# Editing a minibinder against a Kiloniella cupin

Our target was a cupin from Kiloniella.

Target sequence: MSDRNVVNLPGALDQVTAHWSPKVLARVNDQFVKIAKIKNELVWHKHDNEDELFYIIKGQLLMQYEDKTIELNEGDMHVVPKGVMHNPVAKEECWIMLVEPVTTAHTGDVITDRTRSLEDQMQT

Starting binder: SLKDLSPEQKKVMKEFLRKQSVFYINARSDYRKEREETGSKEAAKKEEESSAIIGLIEYMLRILNQ

The predicted pose of the binder on its target:
Amino acid sequence: MSDRNVVNLPGALDQVTAHWSPKVLARVNDQFVKIAKIKNELVWHKHDNEDELFYIIKGQLLMQYEDKTIELNEGDMHVVPKGVMHNPVAKEECWIMLVEPVTTAHTGDVITDRTRSLEDQMQT
Amino acid sequence: SLKDLSPEQKKVMKEFLRKQSVFYINARSDYRKEREETGSKEAAKKEEESSAIIGLIEYMLRILNQ
Repeated sequence: MSDRNVVNLPGALDQVTAHWSPKVLARVNDQFVKIAKIKNELVWHKHDNEDELFYIIKGQLLMQYEDKTIELNEGDMHVVPKGVMHNPVAKEECWIMLVEPVTTAHTGDVITDRTRSLEDQMQT
Repeated sequence: SLKDLSPEQKKVMKEFLRKQSVFYINARSDYRKEREETGSKEAAKKEEESSAIIGLIEYMLRILNQ
């Protein structure tokens, strides 16, 4: 079988040059598999209709909730439930994989200068 | 008492506590790394102290969110 259908994560991550700018790697049914590099703080937001899976490829992510903060280390997997306010924070550059419905905007219904369109996320 | 704060006071306190939680989780992570790398008993103590502070912060946030 040809290895053209294999996604090499290190290679794909090398193409990600901006923080908070997810890149779509694949679609599985109605879910996108995305990668991103993140540093510092995004914004408090929620996704009313979408659960969102985070997998930590490298580094550490602090997922803030209203009453607690969850420490996510390399190799950890965590699902942010729909409808729950959260704020991802990374002291140092953190590499993540996301699995989320194709309808998901990464800042939810909050528009910021960090919000990327679907077209941008699918290219680089 | 935390229960007696106004809505605006609770908002300010929760924001402060959430920032403090990030600070102490990061500190705990640094102390844990030092303990794992060097076996330092002082780092182990600081790690444990950070965990206790984080627990208190989360307890206070739970009260404020009631």

Every structure here was computed rather than measured, so take each effect on binding as a prediction.

## 1. Positions 29 and 41

We began with two binder edits: Ser29 to Thr in the first helix and Lys41 to Glu in the second. The starting binder had no reliable placement, so its contacts were unknown.

The modelled interface improved, and this design became our template, the best so far and the base for further edits. Thr29 hydrogen-bonded to target Gln60 and Glu71, while Glu41 made no lasting contact. That pointed toward the threonine, though neither edit was tested alone.

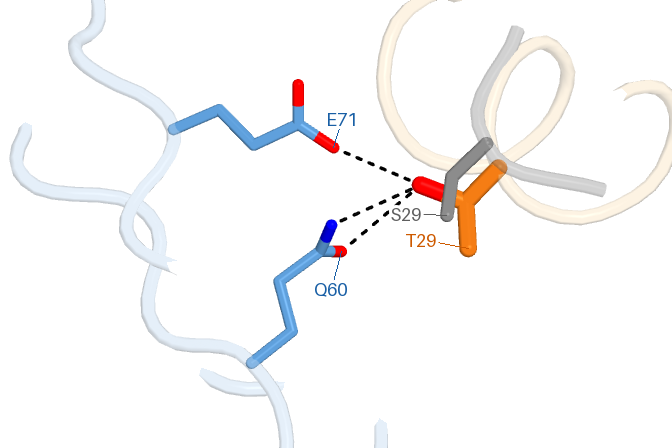
Ser29 to Thr beside target Gln60 and Glu71, with the old side chain gray, the new one orange and target residues blue. The close-ups each come from a single predicted structure, whose polar contacts are dashed; the discussion ignores those that don't recur across predictions.

## 2. Positions 18, 25, 29 and 61

Next came Arg18 to Leu, Ile25 to Tyr, Thr29 to Tyr and Leu61 to Asn. Arg18 had engaged target Trp44, Gln64 and Glu66, and Ile25 had rested on target Leu62 and Thr69. Thr29 had made the bonds just described, and Leu61 had touched target Asp67.

This design scored below the template and lacked a dependable binding position. With so many contacts disturbed, no single edit could be blamed.

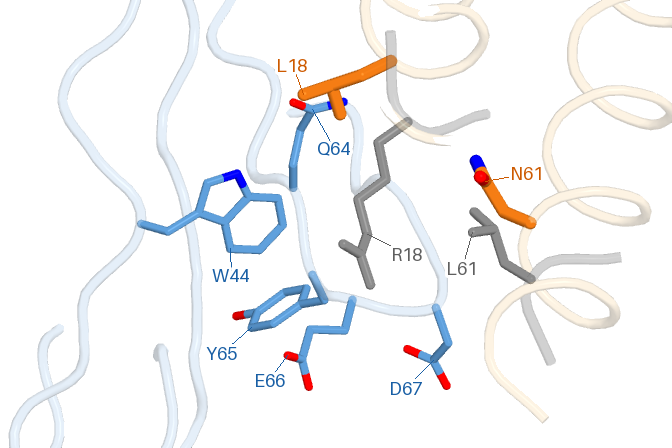
Arg18 to Leu and Leu61 to Asn, with target Trp44, Gln64, Glu66 and Asp67.

## 3. Positions 21 and 62

Ser21 to Leu replaced a residue that grazed target Thr69, and Arg62 to Lys replaced one lying against target Asp67.

Predicted affinity held roughly steady, and the template stayed. Leu21 leaned on target Lys68 and Thr69, while Lys62 scarcely reached Asp67. Perhaps a gain and a loss cancelled.

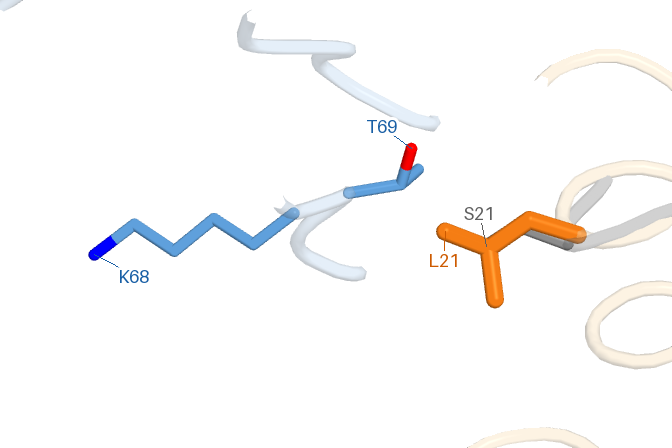
Ser21 to Leu, with target Lys68 and Thr69.

## 4. Positions 2, 27, 34 and 63

What about residues with no regular target contact? Here the edits were Leu2 to Ser in a loop, and Ala27 to Lys, Glu34 to Arg and Ile63 to Leu in the helices.

The modelled interface deteriorated sharply, and the binder's placement became uncertain. Direct contacts did not explain this; the binder's own fold may have been disturbed.

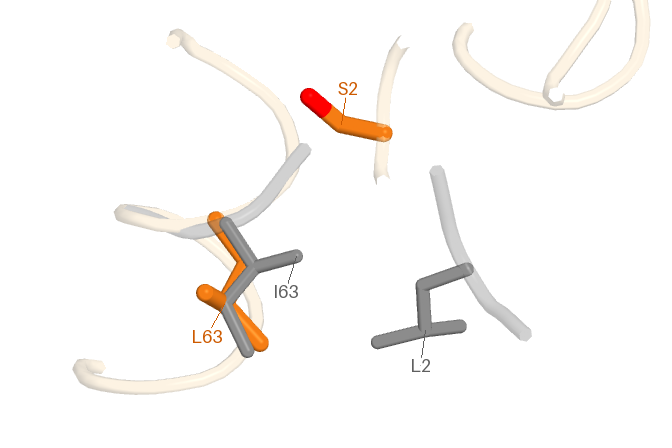
Ile63 to Leu and Leu2 to Ser, overlaid on the template's pose.

## 5. Position 65

Asn65 to His changed the end of the second helix, where asparagine had hydrogen-bonded to the backbone of target Glu66.

The design scored level with the template and was not kept. Histidine lay against the target's loop at Glu66 and Asp67, apparently an even trade for the hydrogen bond.

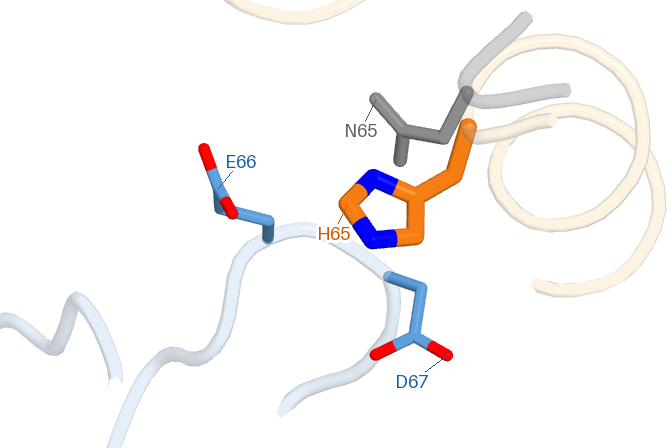
Asn65 to His, with target Glu66 and Asp67.

## 6. Position 26

Back on the first helix, Asn26 to Tyr replaced a small polar residue that had rested against target Lys91.

Predicted affinity decreased steeply, and no trustworthy binding arrangement remained. One possibility was that tyrosine's hydroxyl, at the tip of a rigid ring, found neither room nor a partner.

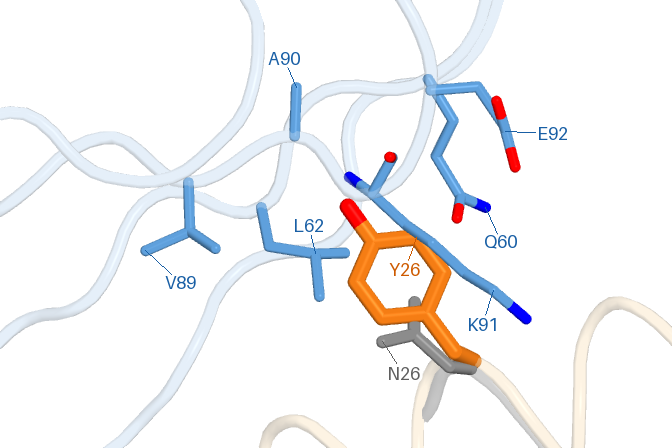
Asn26 to Tyr, overlaid on the template's pose near target Leu62, Val89 and Lys91.

## 7. Position 26

Asn26 to Leu replaced that same neighbor of target Lys91 with a branched hydrocarbon.

This design scored far above the template and took its place. Leu26 touched target Leu62 as well as Lys91, probably burying nonpolar surface on both, since lysine has a long hydrocarbon stem. The gain came even though binder Thr29 lost its hydrogen bond to target Glu71, and binder Asp30 its salt bridge to target Lys91.

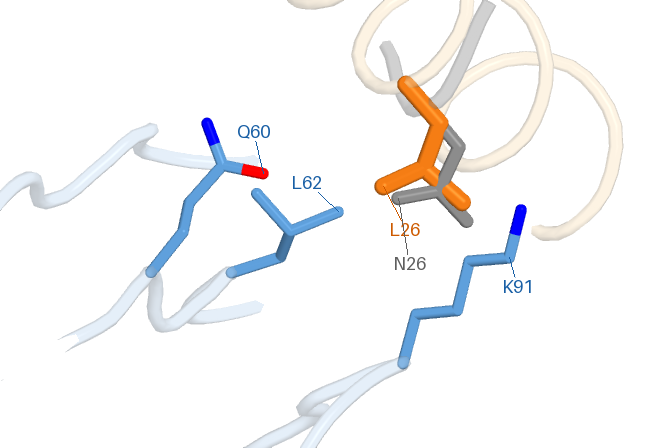
Asn26 to Leu, with target Gln60, Leu62 and Lys91.

## 8. Position 51

Ser51 to Ala removed a hydroxyl from the second helix, at a position without sustained target contact.

Predicted affinity decreased. Alanine generally suits helices, but it made no lasting contact either, and the interface offered no explanation.

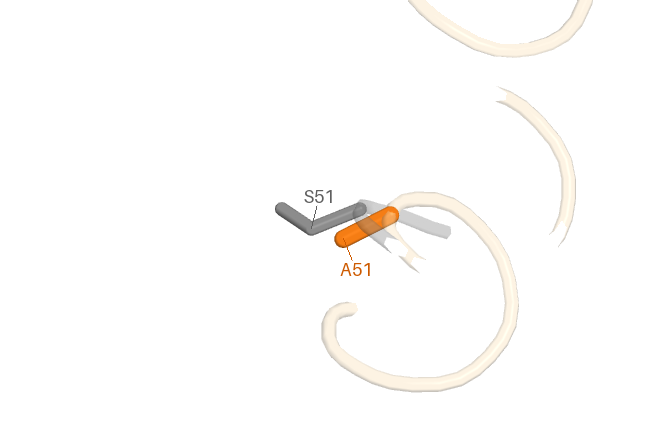
Ser51 to Ala, with no target residue close enough to draw.

## 9. Position 65

Asn65 to Ile removed the amide that bonded to the backbone of target Glu66.

The modelled interface improved, giving us a new template. Ile65 nestled against target Glu66 and Asp67, and binder Thr29 gained packing against target Gln60. Even acidic residues offer carbon surface, and isoleucine may have fitted it better than histidine had.

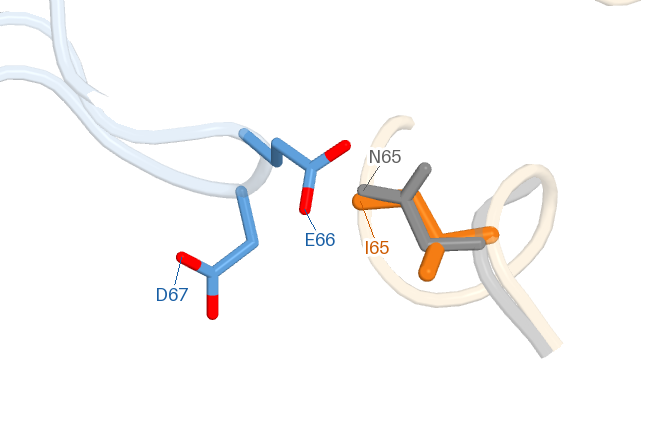
Asn65 to Ile, with target Glu66 and Asp67.

## 10. Position 26

Leu26 to Glu put a negative charge where leucine had touched target Leu62 and the positively charged Lys91.

The result scored far below the template. Glu26 kept both neighbors but formed no salt bridge. It likely paid to shed water beside Leu62 and received little in return.

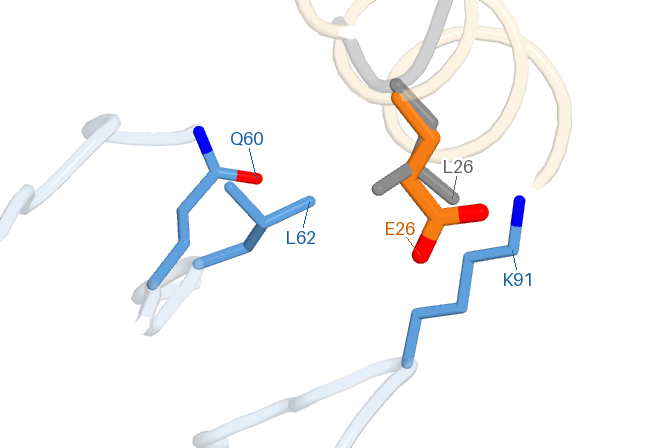
Leu26 to Glu, with target Gln60, Leu62 and Lys91.

## 11. Position 18

Then came Arg18 to Tyr. Arginine had pressed against target Trp44 and Glu66, hydrogen-bonded to the Glu66 backbone, and made a backbone hydrogen bond to target Gln64.

The modelled interface deteriorated. Yet Tyr18 kept all those contacts, and binder Ser21 and Glu58 gained hydrogen bonds to target Thr69, although binder Thr29 lost its packing on target Gln60. The contacts gave no clear reason; arginine's charge may have better suited this acidic loop.

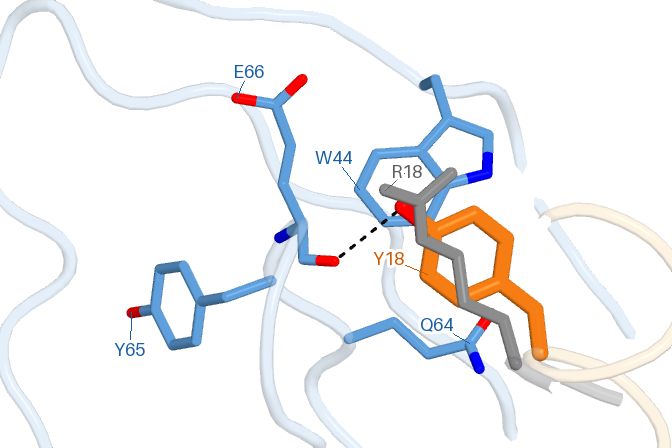
Arg18 to Tyr, with target Trp44, Gln64, Tyr65 and Glu66.

## 12. Positions 18, 58, 61 and 65

Arg18 to Lys, beside target Trp44 and Glu66, came with Glu58 to Asn, Leu61 to Lys and Ile65 to Lys. Those three second-helix residues had lined the target loop from Glu66 to Lys68.

Predicted affinity decreased greatly, and the binder could not be placed reliably. Added positive charge apparently could not replace the original fit, though the edits' effects were inseparable.

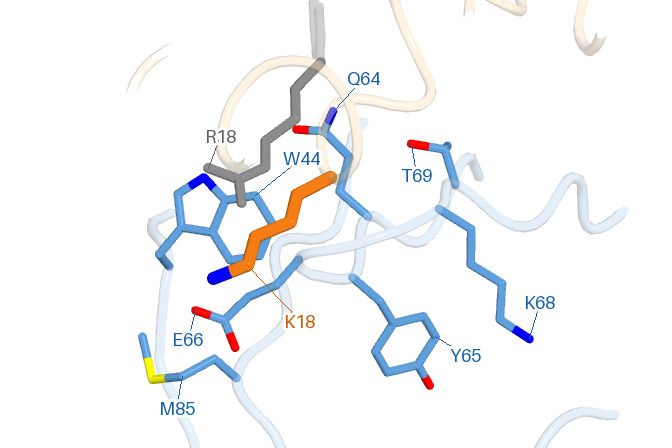
Arg18 to Lys, overlaid on the template's pose near target Trp44, Gln64 and Glu66.

## 13. Position 18

Arg18 to Pro again changed the residue contacting target Trp44, Gln64 and Glu66.

This design scored far below the template. Only the backbone hydrogen bond to Gln64 survived at this position. Proline probably lacked the reach for the rest, and may also have strained the helix.

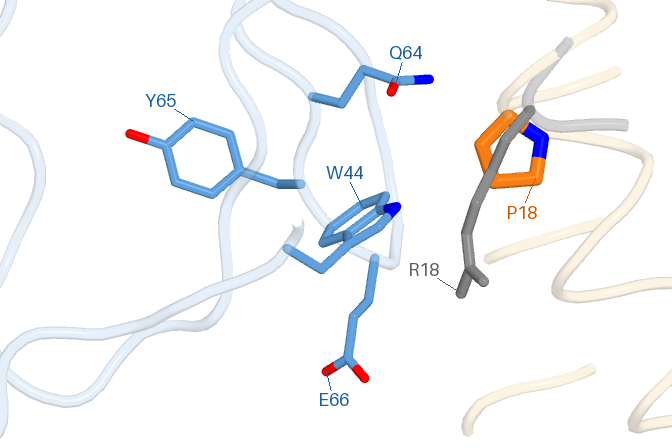
Arg18 to Pro, with target Trp44, Gln64, Tyr65 and Glu66.

## 14. Positions 18, 25, 32 and 65

This design combined Arg18 to Met, Ile25 to Met, Arg32 to Tyr and Ile65 to Asn. Arg18 and Ile65 had both met the target loop around Glu66. Ile25 had covered target Leu62, Thr69 and Glu71, and Arg32 had formed a salt bridge with that glutamate.

The modelled interface deteriorated severely, leaving no convincing placement. Removing positive charges and reshaping the packing together was plausibly too much.

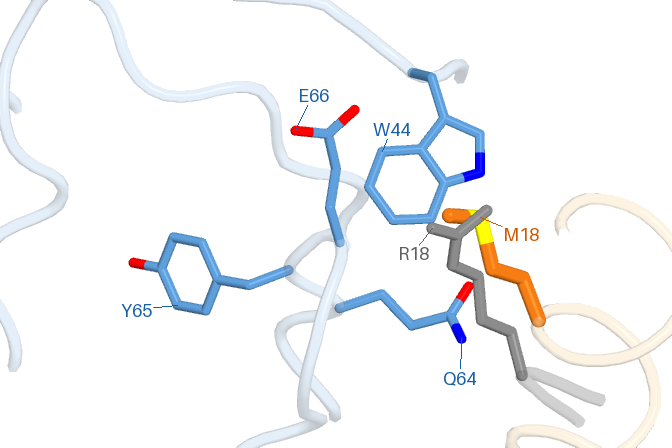
Arg18 to Met, with target Trp44, Gln64, Tyr65 and Glu66.

## 15. Position 25

Ile25 to Arg placed a long, positive side chain where isoleucine had sat on target Leu62, Thr69 and Glu71.

A large decrease in predicted affinity followed, and the binding position became unclear. Despite the nearby glutamate, this patch of strands seemed to need compact, nonpolar packing.

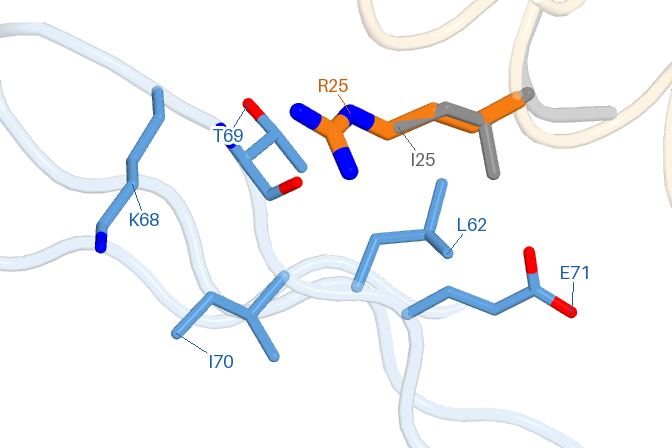
Ile25 to Arg, overlaid on the template's pose near target Leu62, Thr69 and Glu71.

## 16. Positions 20, 21, 48 and 56

Here the edits were Gln20 to Glu, Ser21 to Asn, Glu48 to Lys and Leu56 to Ser. Ser21 had brushed target Thr69; the others had no persistent contact.

Predicted affinity increased, and all four edits entered the template. Asn21 hydrogen-bonded to target Thr69, binder Glu58 bonded to that residue's backbone, and binder Arg62 settled against target Asp67. Asparagine's longer polar reach was a plausible contributor, but its effect was not isolated from the other three, which stayed off the interface.

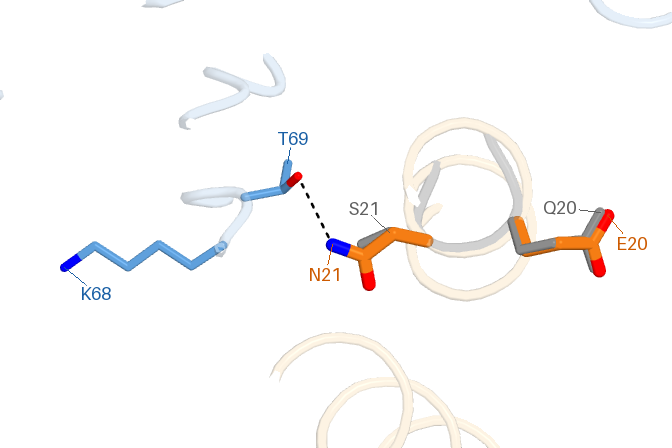
Ser21 to Asn and Gln20 to Glu near target Lys68 and Thr69, with the earlier binder overlaid on the new pose.

## 17. Position 50

Ser50 to Met lengthened a second-helix residue that had no stable target contact.

The modelled interface was essentially unchanged, so the template stayed. Methionine found no lasting partner on the target either.

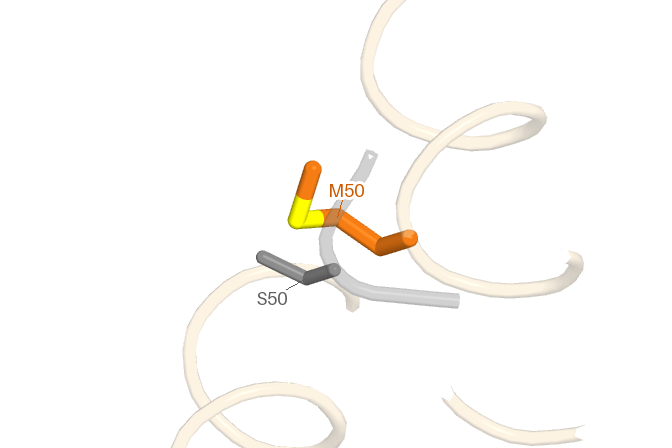
Ser50 to Met, with no target residue near enough to show.

## 18. Position 55

Gly55 to Ala added a methyl group at another second-helix position off the interface.

The design scored about even with the template and was set aside. Alanine gained no contact, and any stiffening of the helix brought no evident benefit.

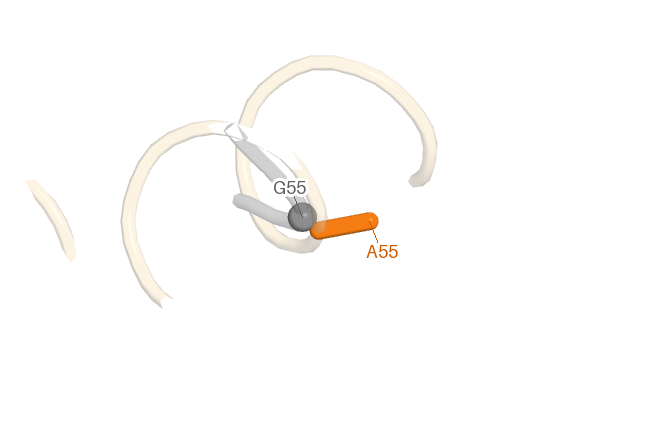
Gly55 to Ala, with no target residue in range.

## 19. Position 26

Leu26 to Phe put an aromatic ring where leucine had met target Leu62 and Lys91.

Predicted affinity barely moved, and leucine stayed. Phe26 kept those contacts and added target Val89 and Ala90, while binder Asp30 regained its salt bridge to target Lys91. The extra contacts bought nothing, but the tolerated ring suggested that tyrosine's trouble had been its hydroxyl.

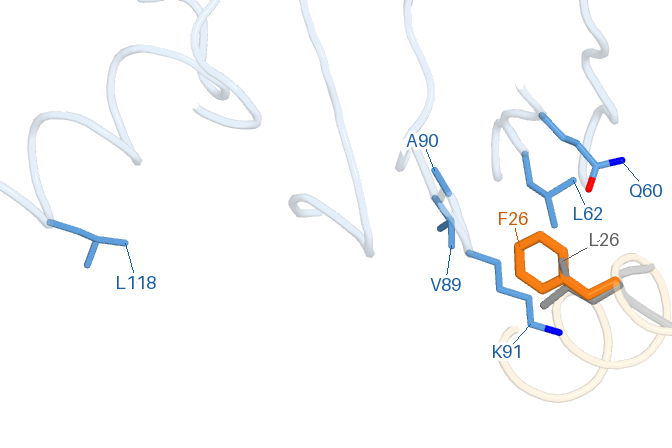
Leu26 to Phe, with target Leu62, Val89, Ala90 and Lys91.

## What the predictions favored

The best design was number 16, which scored far above the start and had a confidently modelled interface. It carried its own four edits plus Ser29 to Thr, Lys41 to Glu, Asn26 to Leu and Asn65 to Ile.

Final binder: SLKDLSPEQKKVMKEFLRKENVFYILARTDYRKEREETGSEEAAKKEKESSAIIGSIEYMLRILIQ

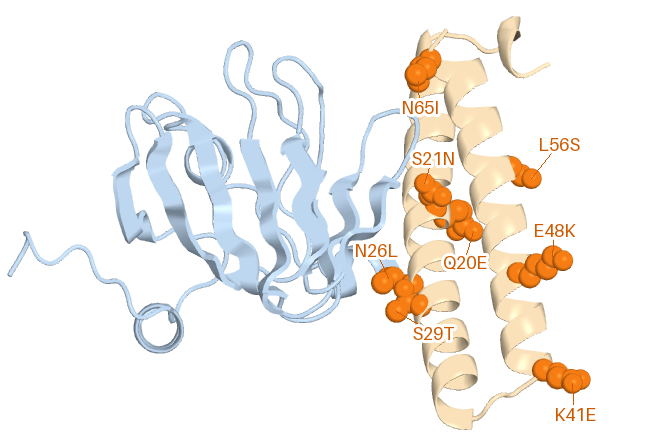
The final complex, with the target pale blue, the binder pale orange and side chains changed from the start as orange spheres.

So what did this target want? The predictions favored a nonpolar center on the binder's first helix, with Ile25 and either Leu or Phe at 26 covering target Leu62, and Val22 against target Gln64. Polar binder residues surrounded it: Asn21 bonded to target Thr69, Thr29 bonded to target Gln60, and Arg28 and Arg32 formed salt bridges with target Glu71.

At the target's loops, the predictions preferred binder Arg18 against Trp44 and Glu66. The second helix laid Glu58, Leu61, Arg62 and Ile65 along target Asp67 and Lys68, with nonpolar isoleucine preferred at 65.

They argued against Arg at 25, Glu or Tyr at 26, and replacing Arg18, especially with proline. They also counseled against assuming that a nearby opposite charge made an edit safe, or that positions away from the interface were free to change.